An arginine in a surface loop marked the site on the target, a bacterial transferase hexapeptide repeat protein. Around it lay an exposed stretch of backbone and a helix bearing leucine, isoleucine and glutamine side chains.

Target: MDASDKKLTEQIIAQNQRLLQNLDTQRHCSCEVRQLISEITGRSVPSSTEIRVPFYSDYGRNIKLGERVFINANVMMVDLGGITIEDDALIGPGAYLISVNHQLKPEHRKELQLKPVVIKKNAWIGAKATILPGVTVGENAVVAAGAVVSKNVPANTVVAGVPAKVIKKIED

Starting nanobody (VHH): QLQLVESGGGLVQAGGSLRLSCTASGSDYDMGWFRQGPGKEREFVAVITANGSRSYYVDSVKGRFTISRDNAKNTLYLQMNSLKSEDTAVYYCAAAENILLKHDYWGKGTRVTVSS

Here is the predicted structure of the unmutated complex.
Amino acid sequence: MDASDKKLTEQIIAQNQRLLQNLDTQRHCSCEVRQLISEITGRSVPSSTEIRVPFYSDYGRNIKLGERVFINANVMMVDLGGITIEDDALIGPGAYLISVNHQLKPEHRKELQLKPVVIKKNAWIGAKATILPGVTVGENAVVAAGAVVSKNVPANTVVAGVPAKVIKKIED
Amino acid sequence: QLQLVESGGGLVQAGGSLRLSCTASGSDYDMGWFRQGPGKEREFVAVITANGSRSYYVDSVKGRFTISRDNAKNTLYLQMNSLKSEDTAVYYCAAAENILLKHDYWGKGTRVTVSS
């Protein structure tokens, strides 16, 4: 990251912190929550999408939210590497969506590895589940509560555990 | 492919004003102005969010430059007031889906020269 990019990033993070403090510590109606989230993300939040506070993000600007998304309380988004949540997705309370790693080599440990997280249409992320960098959770998939997901989740499956593994296919 | 077309550069005396424009073929991007002076690295000047709700400026232009966008016209603007000789640079319009993943799209640049 060059010096110019670093200064811009610092300004965005600082503004995100101020917006989050307002969002999470002041009383807001649902329309005000959507307005503040739209300032955090820099994109309009669909009126059909609901976010319950408190809400956390490290960057804010790299979050994309679809229609009819529901995000429960205490969800943390480490979005510097990008987080996309598609239509009809349900994000359980206390879930972590993480798009950033650090380098494994000790001499490079402070360097970031950015890998986007994608939650596909109608997926359900259970309470306190952790979605690790680079993971796509497939359409209609379910991530069980408390799971730690390190690999892509196929559409129409249920994954559970640490590390998460497919335990069931979802049938019609 | 997003295309970016800049206009509005030119020669202006110190203290003067210019307005740069950039027409884009789409609107769901964060956009910004970057500049590169002679012998210098490119630096951000101003960035505005896709919905226009937030703007960011390099310290040296705060209070003098204003970034704005008209999403109905897919046009980005930079109003530059109280120009100084150190503002002399090629100004580039840029767009990105993710600010930190490099700006994916760049215009060809428009030259601004500020004379004393």
């Amino acid at each position: 990251m060059d010096a110019s990019d670093k200064k811009l990033t610092e300004q965005i993070i600082a503004q995100n912190q101020r917006l989050l403090q307002n969002l999470d510590t002041q009383r807001h109606c649902s329309c005000e929550v959507r307005q503040l989230i739209s300032e955090i993300t820099g994109r309009s939040v669909p009126s059909s999408t609901e976010i319950r506070v408190p809400f956390y993000s490290d960057y804010g600007r790299n979050i994309k939210l679809g229609e009819r998304v529901f995000i429960n309380a205490n969800v943390m988004m480490v979005d510097l590497g990008g987080i996309t949540i598609e239509d009809d997705a349900l994000i359980g309370p206390g879930a972590y969506l993480i798009s950033v790693n650090h380098q494994l080599k000790p001499e490079h440990r402070k360097e970031l590895q950015l890998k986007p997280v994608v939650i596909k249409k109608n997926a359900w992320i259970g309470a306190k589940a952790t979605i690790l960098p680079g993971v796509t959770v497939g359409e209609n998939a379910v991530v069980a509560a408390g799971a730690v997901v390190s690999k892509n989740v196929p559409a129409n499956t249920v994954v559970a555990g640490v590390p998460a593994k497919v335990i069931k296919k979802i049938e019609d | 492919q997003l295309q970016l077309v800049e206009s509005g550069g030119g020669l202006v005396q110190a203290g003067g004003s210019l307005r740069l424009s950039c027409t884009a073929s789409g609107s769901d991007y964060d956009m910004g102005w970057f500049r590169q002076g002679p012998g210098k690295e490119r630096e951000f000047v101003a960035v505005i969010t896709a919905n226009g709700s937030r703007s960011y400026y390099v310290d040296s232009v705060k209070g003098r430059f204003t970034i704005s966008r008209d999403n109905a016209k897919n046009t980005l603007y930079l109003q530059m007031n109280s120009l100084k000789s150190e503002d002399t640079a090629v100004y580039y319009c840029a767009a990105a889906e993710n600010i930190l993943l490099k700006h994916d799209y760049w215009g060809k640049g428009t030259r601004v020269t500020v004379s004393s």

All structures, and all verdicts on whether binding rose, fell or held, were computed rather than measured. Numbering ran sequentially along each chain, without an antibody scheme. Each variant was made from the incumbent, the best design so far. Residues belong to the binder unless marked as the target's.

## Variant 1: Y56R, L100I

Y56 lay against the target helix at L8, Q11, I12 and Q15, and L100 against target M1, Y59 and L80. The variant scored far below the start, with no reliable pose. A charge beside the helix's nonpolar residues was a plausible cause.

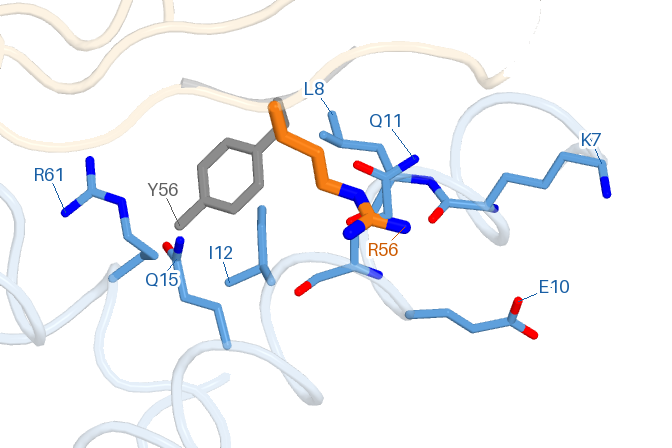
Y56R laid onto the earlier pose near target L8, I12 and R61, with the old side chain gray, the new orange and the target blue. In every panel, a dashed line is a polar contact in that particular model; the discussion ignores those that don't recur across predictions.

## Variant 2: R54Q, I99G

R54 formed a salt bridge with target E39 and touched target Q15, while I99 met target L8. Predicted affinity increased, and both substitutions were kept. Q54 hydrogen-bonded to target Q15, and the G99 backbone to target N62. Glycine's flexibility may have let its loop settle closer.

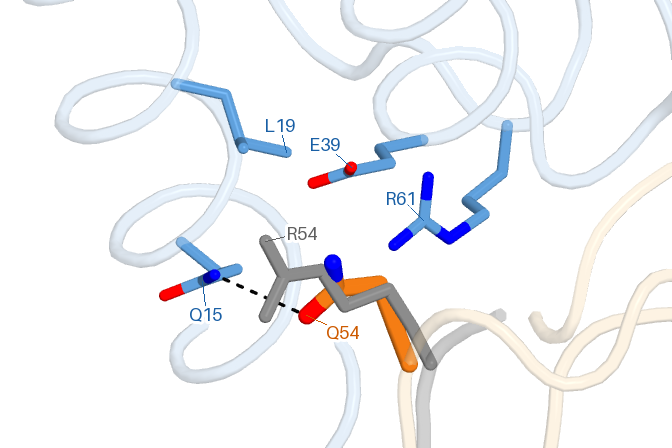
R54Q beside target Q15, E39 and R61.

## Variant 3: Y56R, N98Y, G99E

Y56 covered the target helix and hydrogen-bonded to target R61; N98 and G99 bonded to target K64 and N62, respectively. This was a far poorer predicted binder. It could not be placed reliably, and the recurrence cast suspicion on arginine at 56.

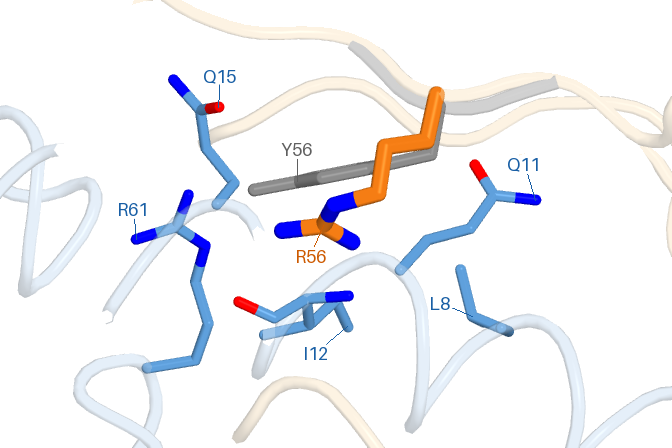
Y56R laid onto the earlier pose near target L8, Q15 and R61.

## Variant 4: N51S, Q54K

N51 hydrogen-bonded to the target backbone at S38 and G42, and Q54 to target Q15. Predicted affinity decreased sharply, and no dependable pose emerged. Serine may have been too short, or lysine unwelcome near target R61.

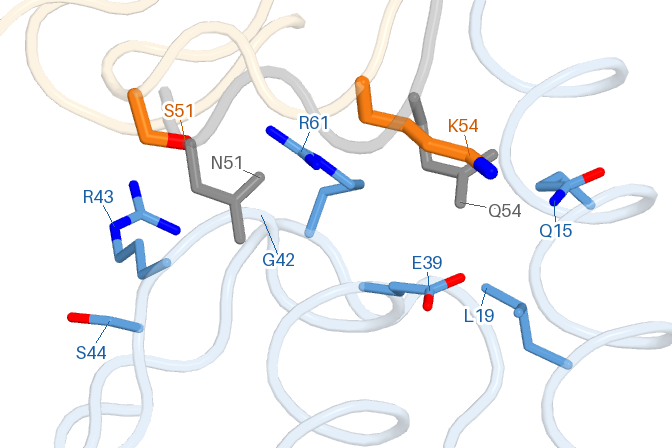
Q54K and N51S near target Q15, G42 and R61.

## Variant 5: D30E, V47I, N51D

D30 grazed target G42, R43 and R61, V47 touched target L8, and N51 held the target backbone. The variant underperformed in silico. Although E30 formed a salt bridge with target R61 and I47 kept its contact, D51 lost the bond to target S38, probably because aspartate lacks asparagine's side-chain hydrogen-bond donor.

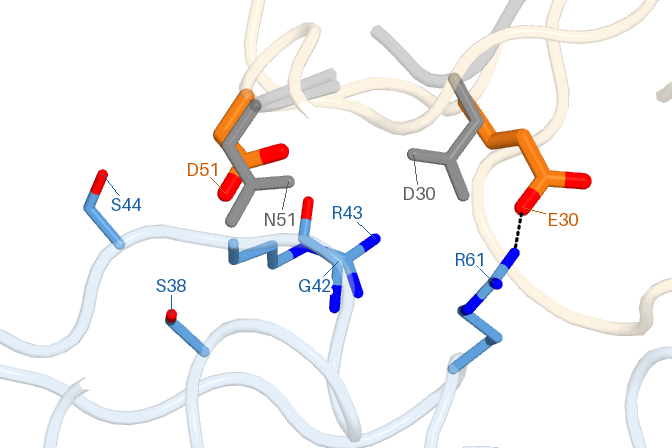
N51D and D30E near target S38, G42 and R61.

## Variant 6: D30Y, Y56M, N98D

D30 sat loosely by target R61, Y56 bonded to that arginine, and N98 to target K64. Predicted affinity was essentially unchanged, so the incumbent stayed. M56 preserved the helix packing, and Y30 hydrogen-bonded to target T41, R43 and R61, perhaps offsetting the bonds lost at 56 and 98.

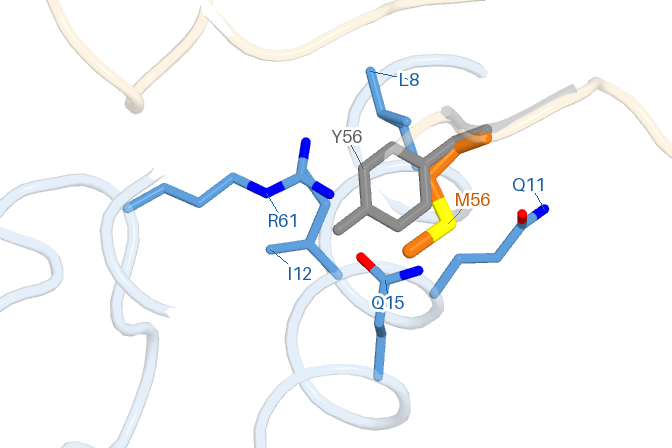
Y56M against target L8, Q11, I12 and Q15.

## Variant 7: H103F

H103 had no lasting contact with the target. The variant scored about level with the incumbent and was not kept. F103 only brushed target L8, apparently adding little, and G99 lost its bond to target N62.

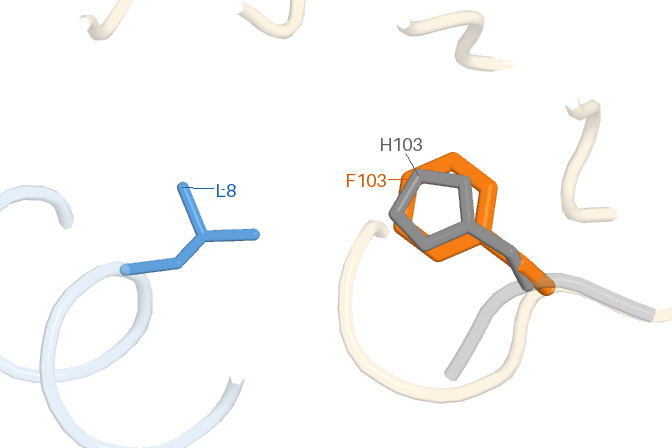
H103F near target L8.

## Variant 8: V47M, T49E, G99Y

V47 touched target L8, T49 rested on target G42 and R61, and G99 bonded to target N62. The variant was predicted to bind far worse. Larger side chains may have crowded the interface, but no trustworthy pose was available to confirm this.

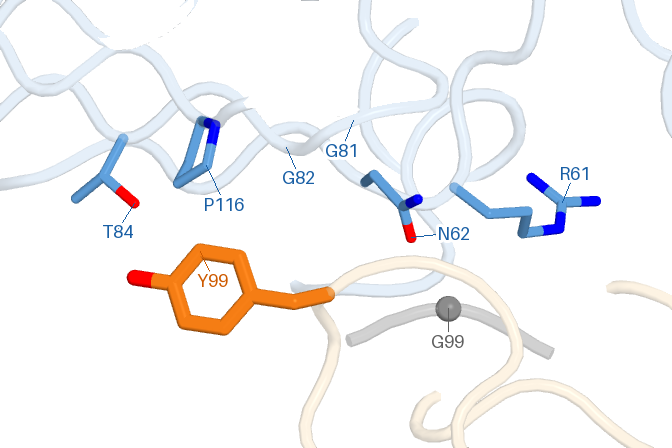
G99Y laid onto the earlier pose near target N62, G81 and G82.

## Variant 9: D104N

D104 made no persistent target contact. Predicted affinity held steady, and the incumbent remained. N104 was equally uninvolved, suggesting that this charge mattered little.

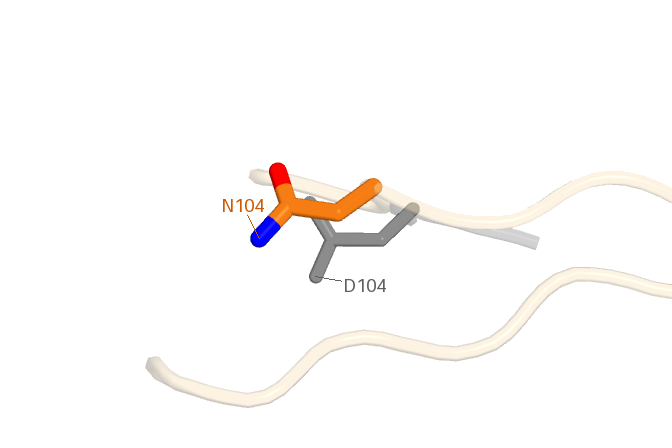
D104N, with no target residue close enough to draw.

## Variant 10: S55T, N98F, L100Y

S55 had no regular partner, N98 bonded to target K64, and L100 touched target I12. The variant outperformed the incumbent in silico and replaced it. F98 spread across target N62, I63, K64 and G82, and D30 gained a salt bridge with target R61. Since T55 stayed uninvolved and Y100 only skimmed target N62, the broad packing of F98 was the likeliest contributor, though it was not tested alone.

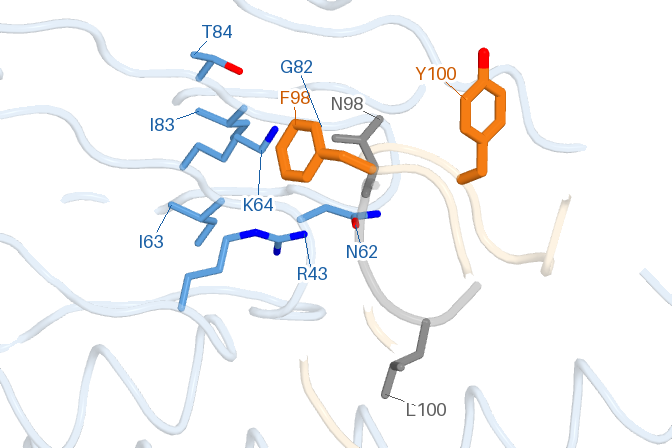
N98F and L100Y near target N62, I63, K64 and G82.

## Variant 11: T49S, N51Y, Y56W

T49 met target G42 and R61, N51 bonded to target S38 and G42, and Y56 covered the target helix. The variant scored far below the incumbent. Y51 and W56 found hydrogen bonds to target S44 and Q15, respectively, but these seemingly could not repay the loss of the N51 bonds and most packing at 49.

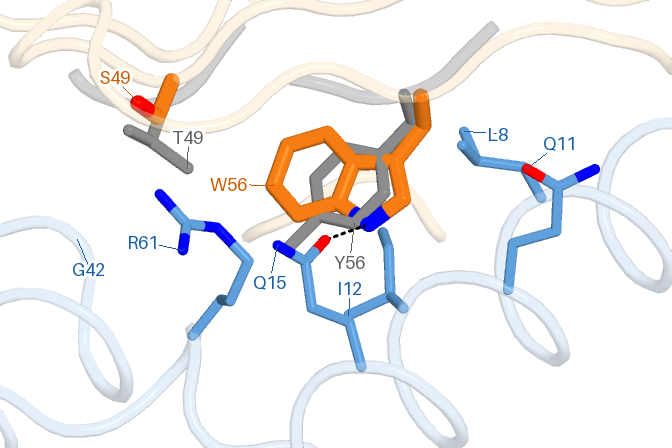
Y56W and T49S near target Q15, G42 and R61.

## Variant 12: D28Y, G99H

D28 formed a salt bridge with target R43, and G99 bonded to target N62. Predicted affinity decreased. H99 kept the backbone bond and reached target Y59, but L101 lost contact with target Y59 and L80, and Y28 could not replace the salt bridge. Either loss might have been responsible.

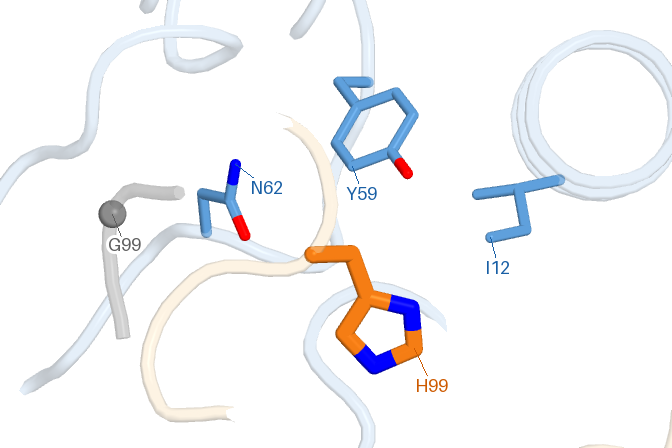
G99H near target Y59 and N62, with the old binder laid onto the new pose.

## Variant 13: A50P

A50 made only glancing contact with target G42 and R61. This single substitution gave a far poorer predicted binder. P50 met target R43, and the pose shifted, parting F44 from target K7 and Y56 from target Q15. Proline, rigid and lacking an amide hydrogen, probably disturbed the backbone pairing around target G42.

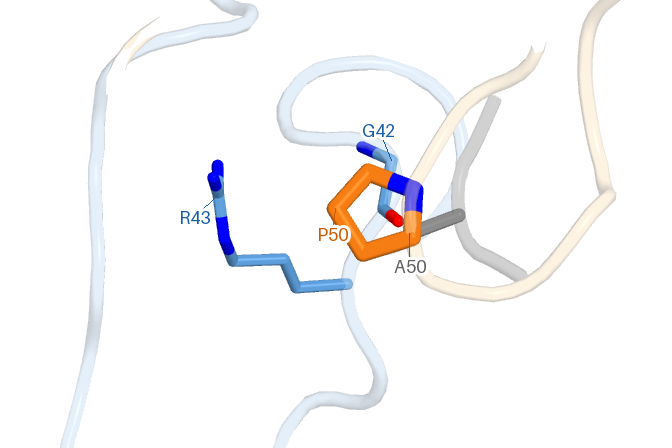
A50P beside target G42 and R43.

## Variant 14: F98N, G99I

These substitutions restored the starting residues where F98 covered target N62, I63, K64 and G82, and G99 bonded to target N62. The variant was predicted to bind worse. N98 engaged only target N62, and I99 lacked the backbone bond, supporting the value of phenylalanine and glycine as a pair.

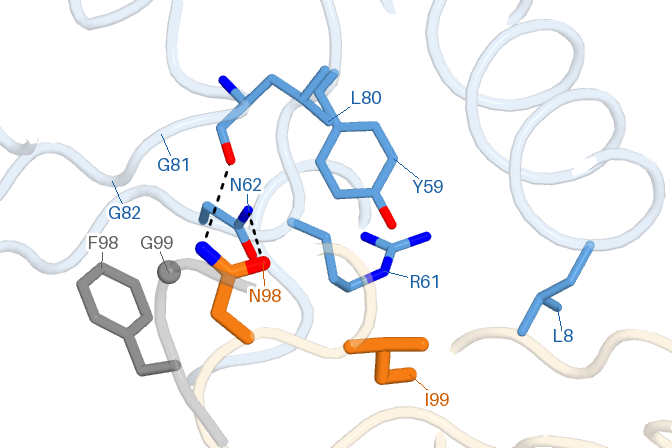
F98N and G99I near target Y59, N62 and G82.

## Variant 15: T49S, S53H

T49 lay against target G42 and R61, and S53 against target E39. Predicted affinity decreased steeply. H53 gained a hydrogen bond to target E39, but S49 lost target R61, and L101 lost target Y59 and L114. Threonine's methyl group may have helped seat the binder, although these modest changes did not fully explain the drop.

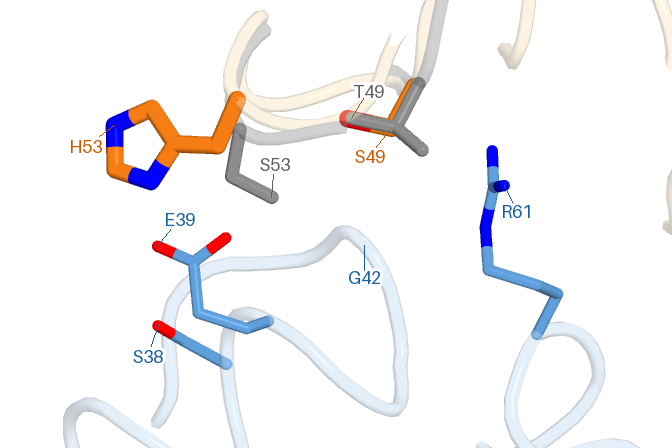
S53H and T49S near target E39, G42 and R61.

## Variant 16: T49W, A50M, N51H

T49, A50 and N51 ran alongside target G42, with N51 also bonding to target S38. The variant underperformed badly in silico. W49 reached target I12, but M50 made no stable contact and H51 lost the bonds to the target backbone. The added bulk probably prevented a close approach.

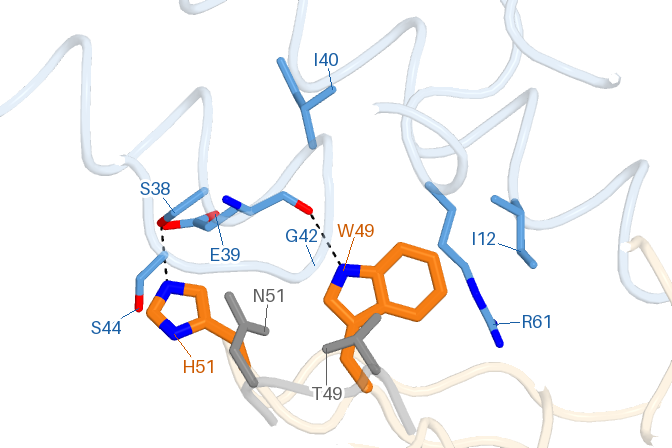
T49W and N51H near target I12, S38, G42 and R61.

## Variant 17: T49N, Y100W

T49 rested on target G42 and R61, while Y100 grazed target N62. The variant scored below the incumbent. N49 kept the same partners and W100 reached target L8, yet N51 lost target R43 and F98 lost target I63, suggesting a looser fit nearby.

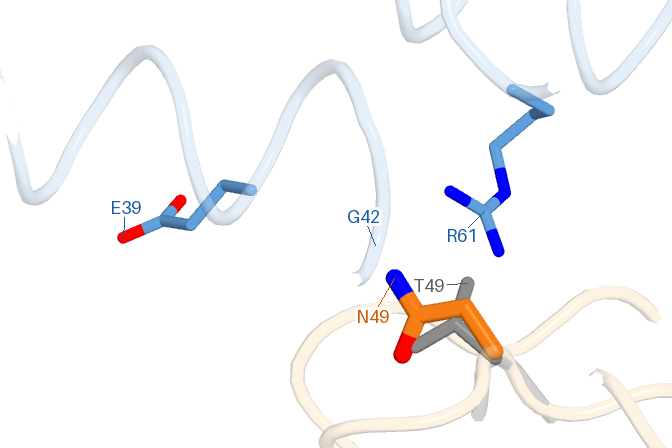
T49N near target E39, G42 and R61.

## Variant 18: Y100V

Y100 had only marginal contact with target N62. With valine, predicted affinity increased, and the substitution was kept. V100 merely brushed target N62 and L80, so the contacts did not explain the gain; a smaller side chain may have been easier to accommodate.

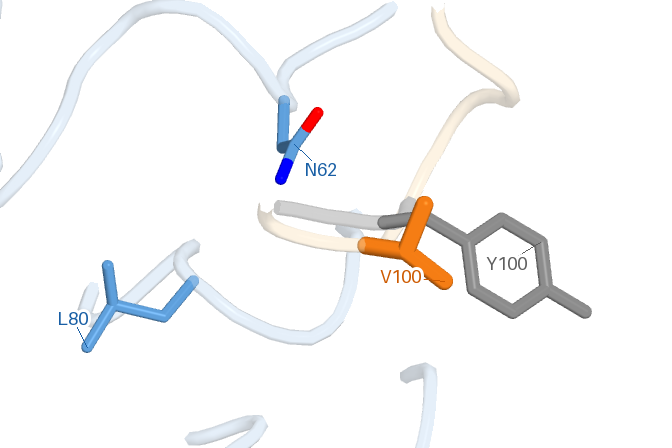
Y100V near target N62 and L80.

## What the predictions favored

Variant 18 was the best design, carrying R54Q, S55T, N98F, I99G and L100V. It was predicted to bind far better than the start, with a confidently modelled interface.

Final sequence: QLQLVESGGGLVQAGGSLRLSCTASGSDYDMGWFRQGPGKEREFVAVITANGSQTYYVDSVKGRFTISRDNAKNTLYLQMNSLKSEDTAVYYCAAAEFGVLKHDYWGKGTRVTVSS

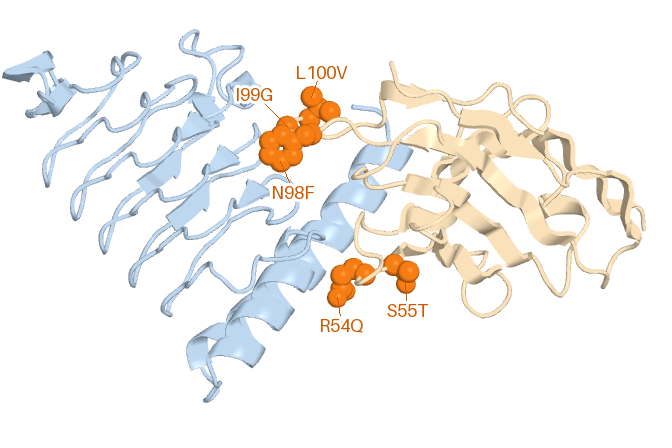
The final complex, with the target pale blue, the binder pale orange and side chains differing from the start as orange spheres.

The predictions favored compact residues along the target backbone at G42: threonine at 49, alanine at 50 and a hydrogen-bonding asparagine at 51. The target helix around L8 took nonpolar packing from F44, V47 and Y56, while acidic D28 and D30 paired with target R43 and R61, and neutral Q54 bonded to target Q15. Near target N62, the preferred arrangement was phenylalanine at 98, glycine at 99 and valine rather than tyrosine at 100, with L101 against target M1, Y59, L80 and L114.

The clearest thing to avoid was proline at 50. The predictions also disfavored every variant that replaced T49, N51 or G99, or put arginine at 56, although those substitutions always came with others.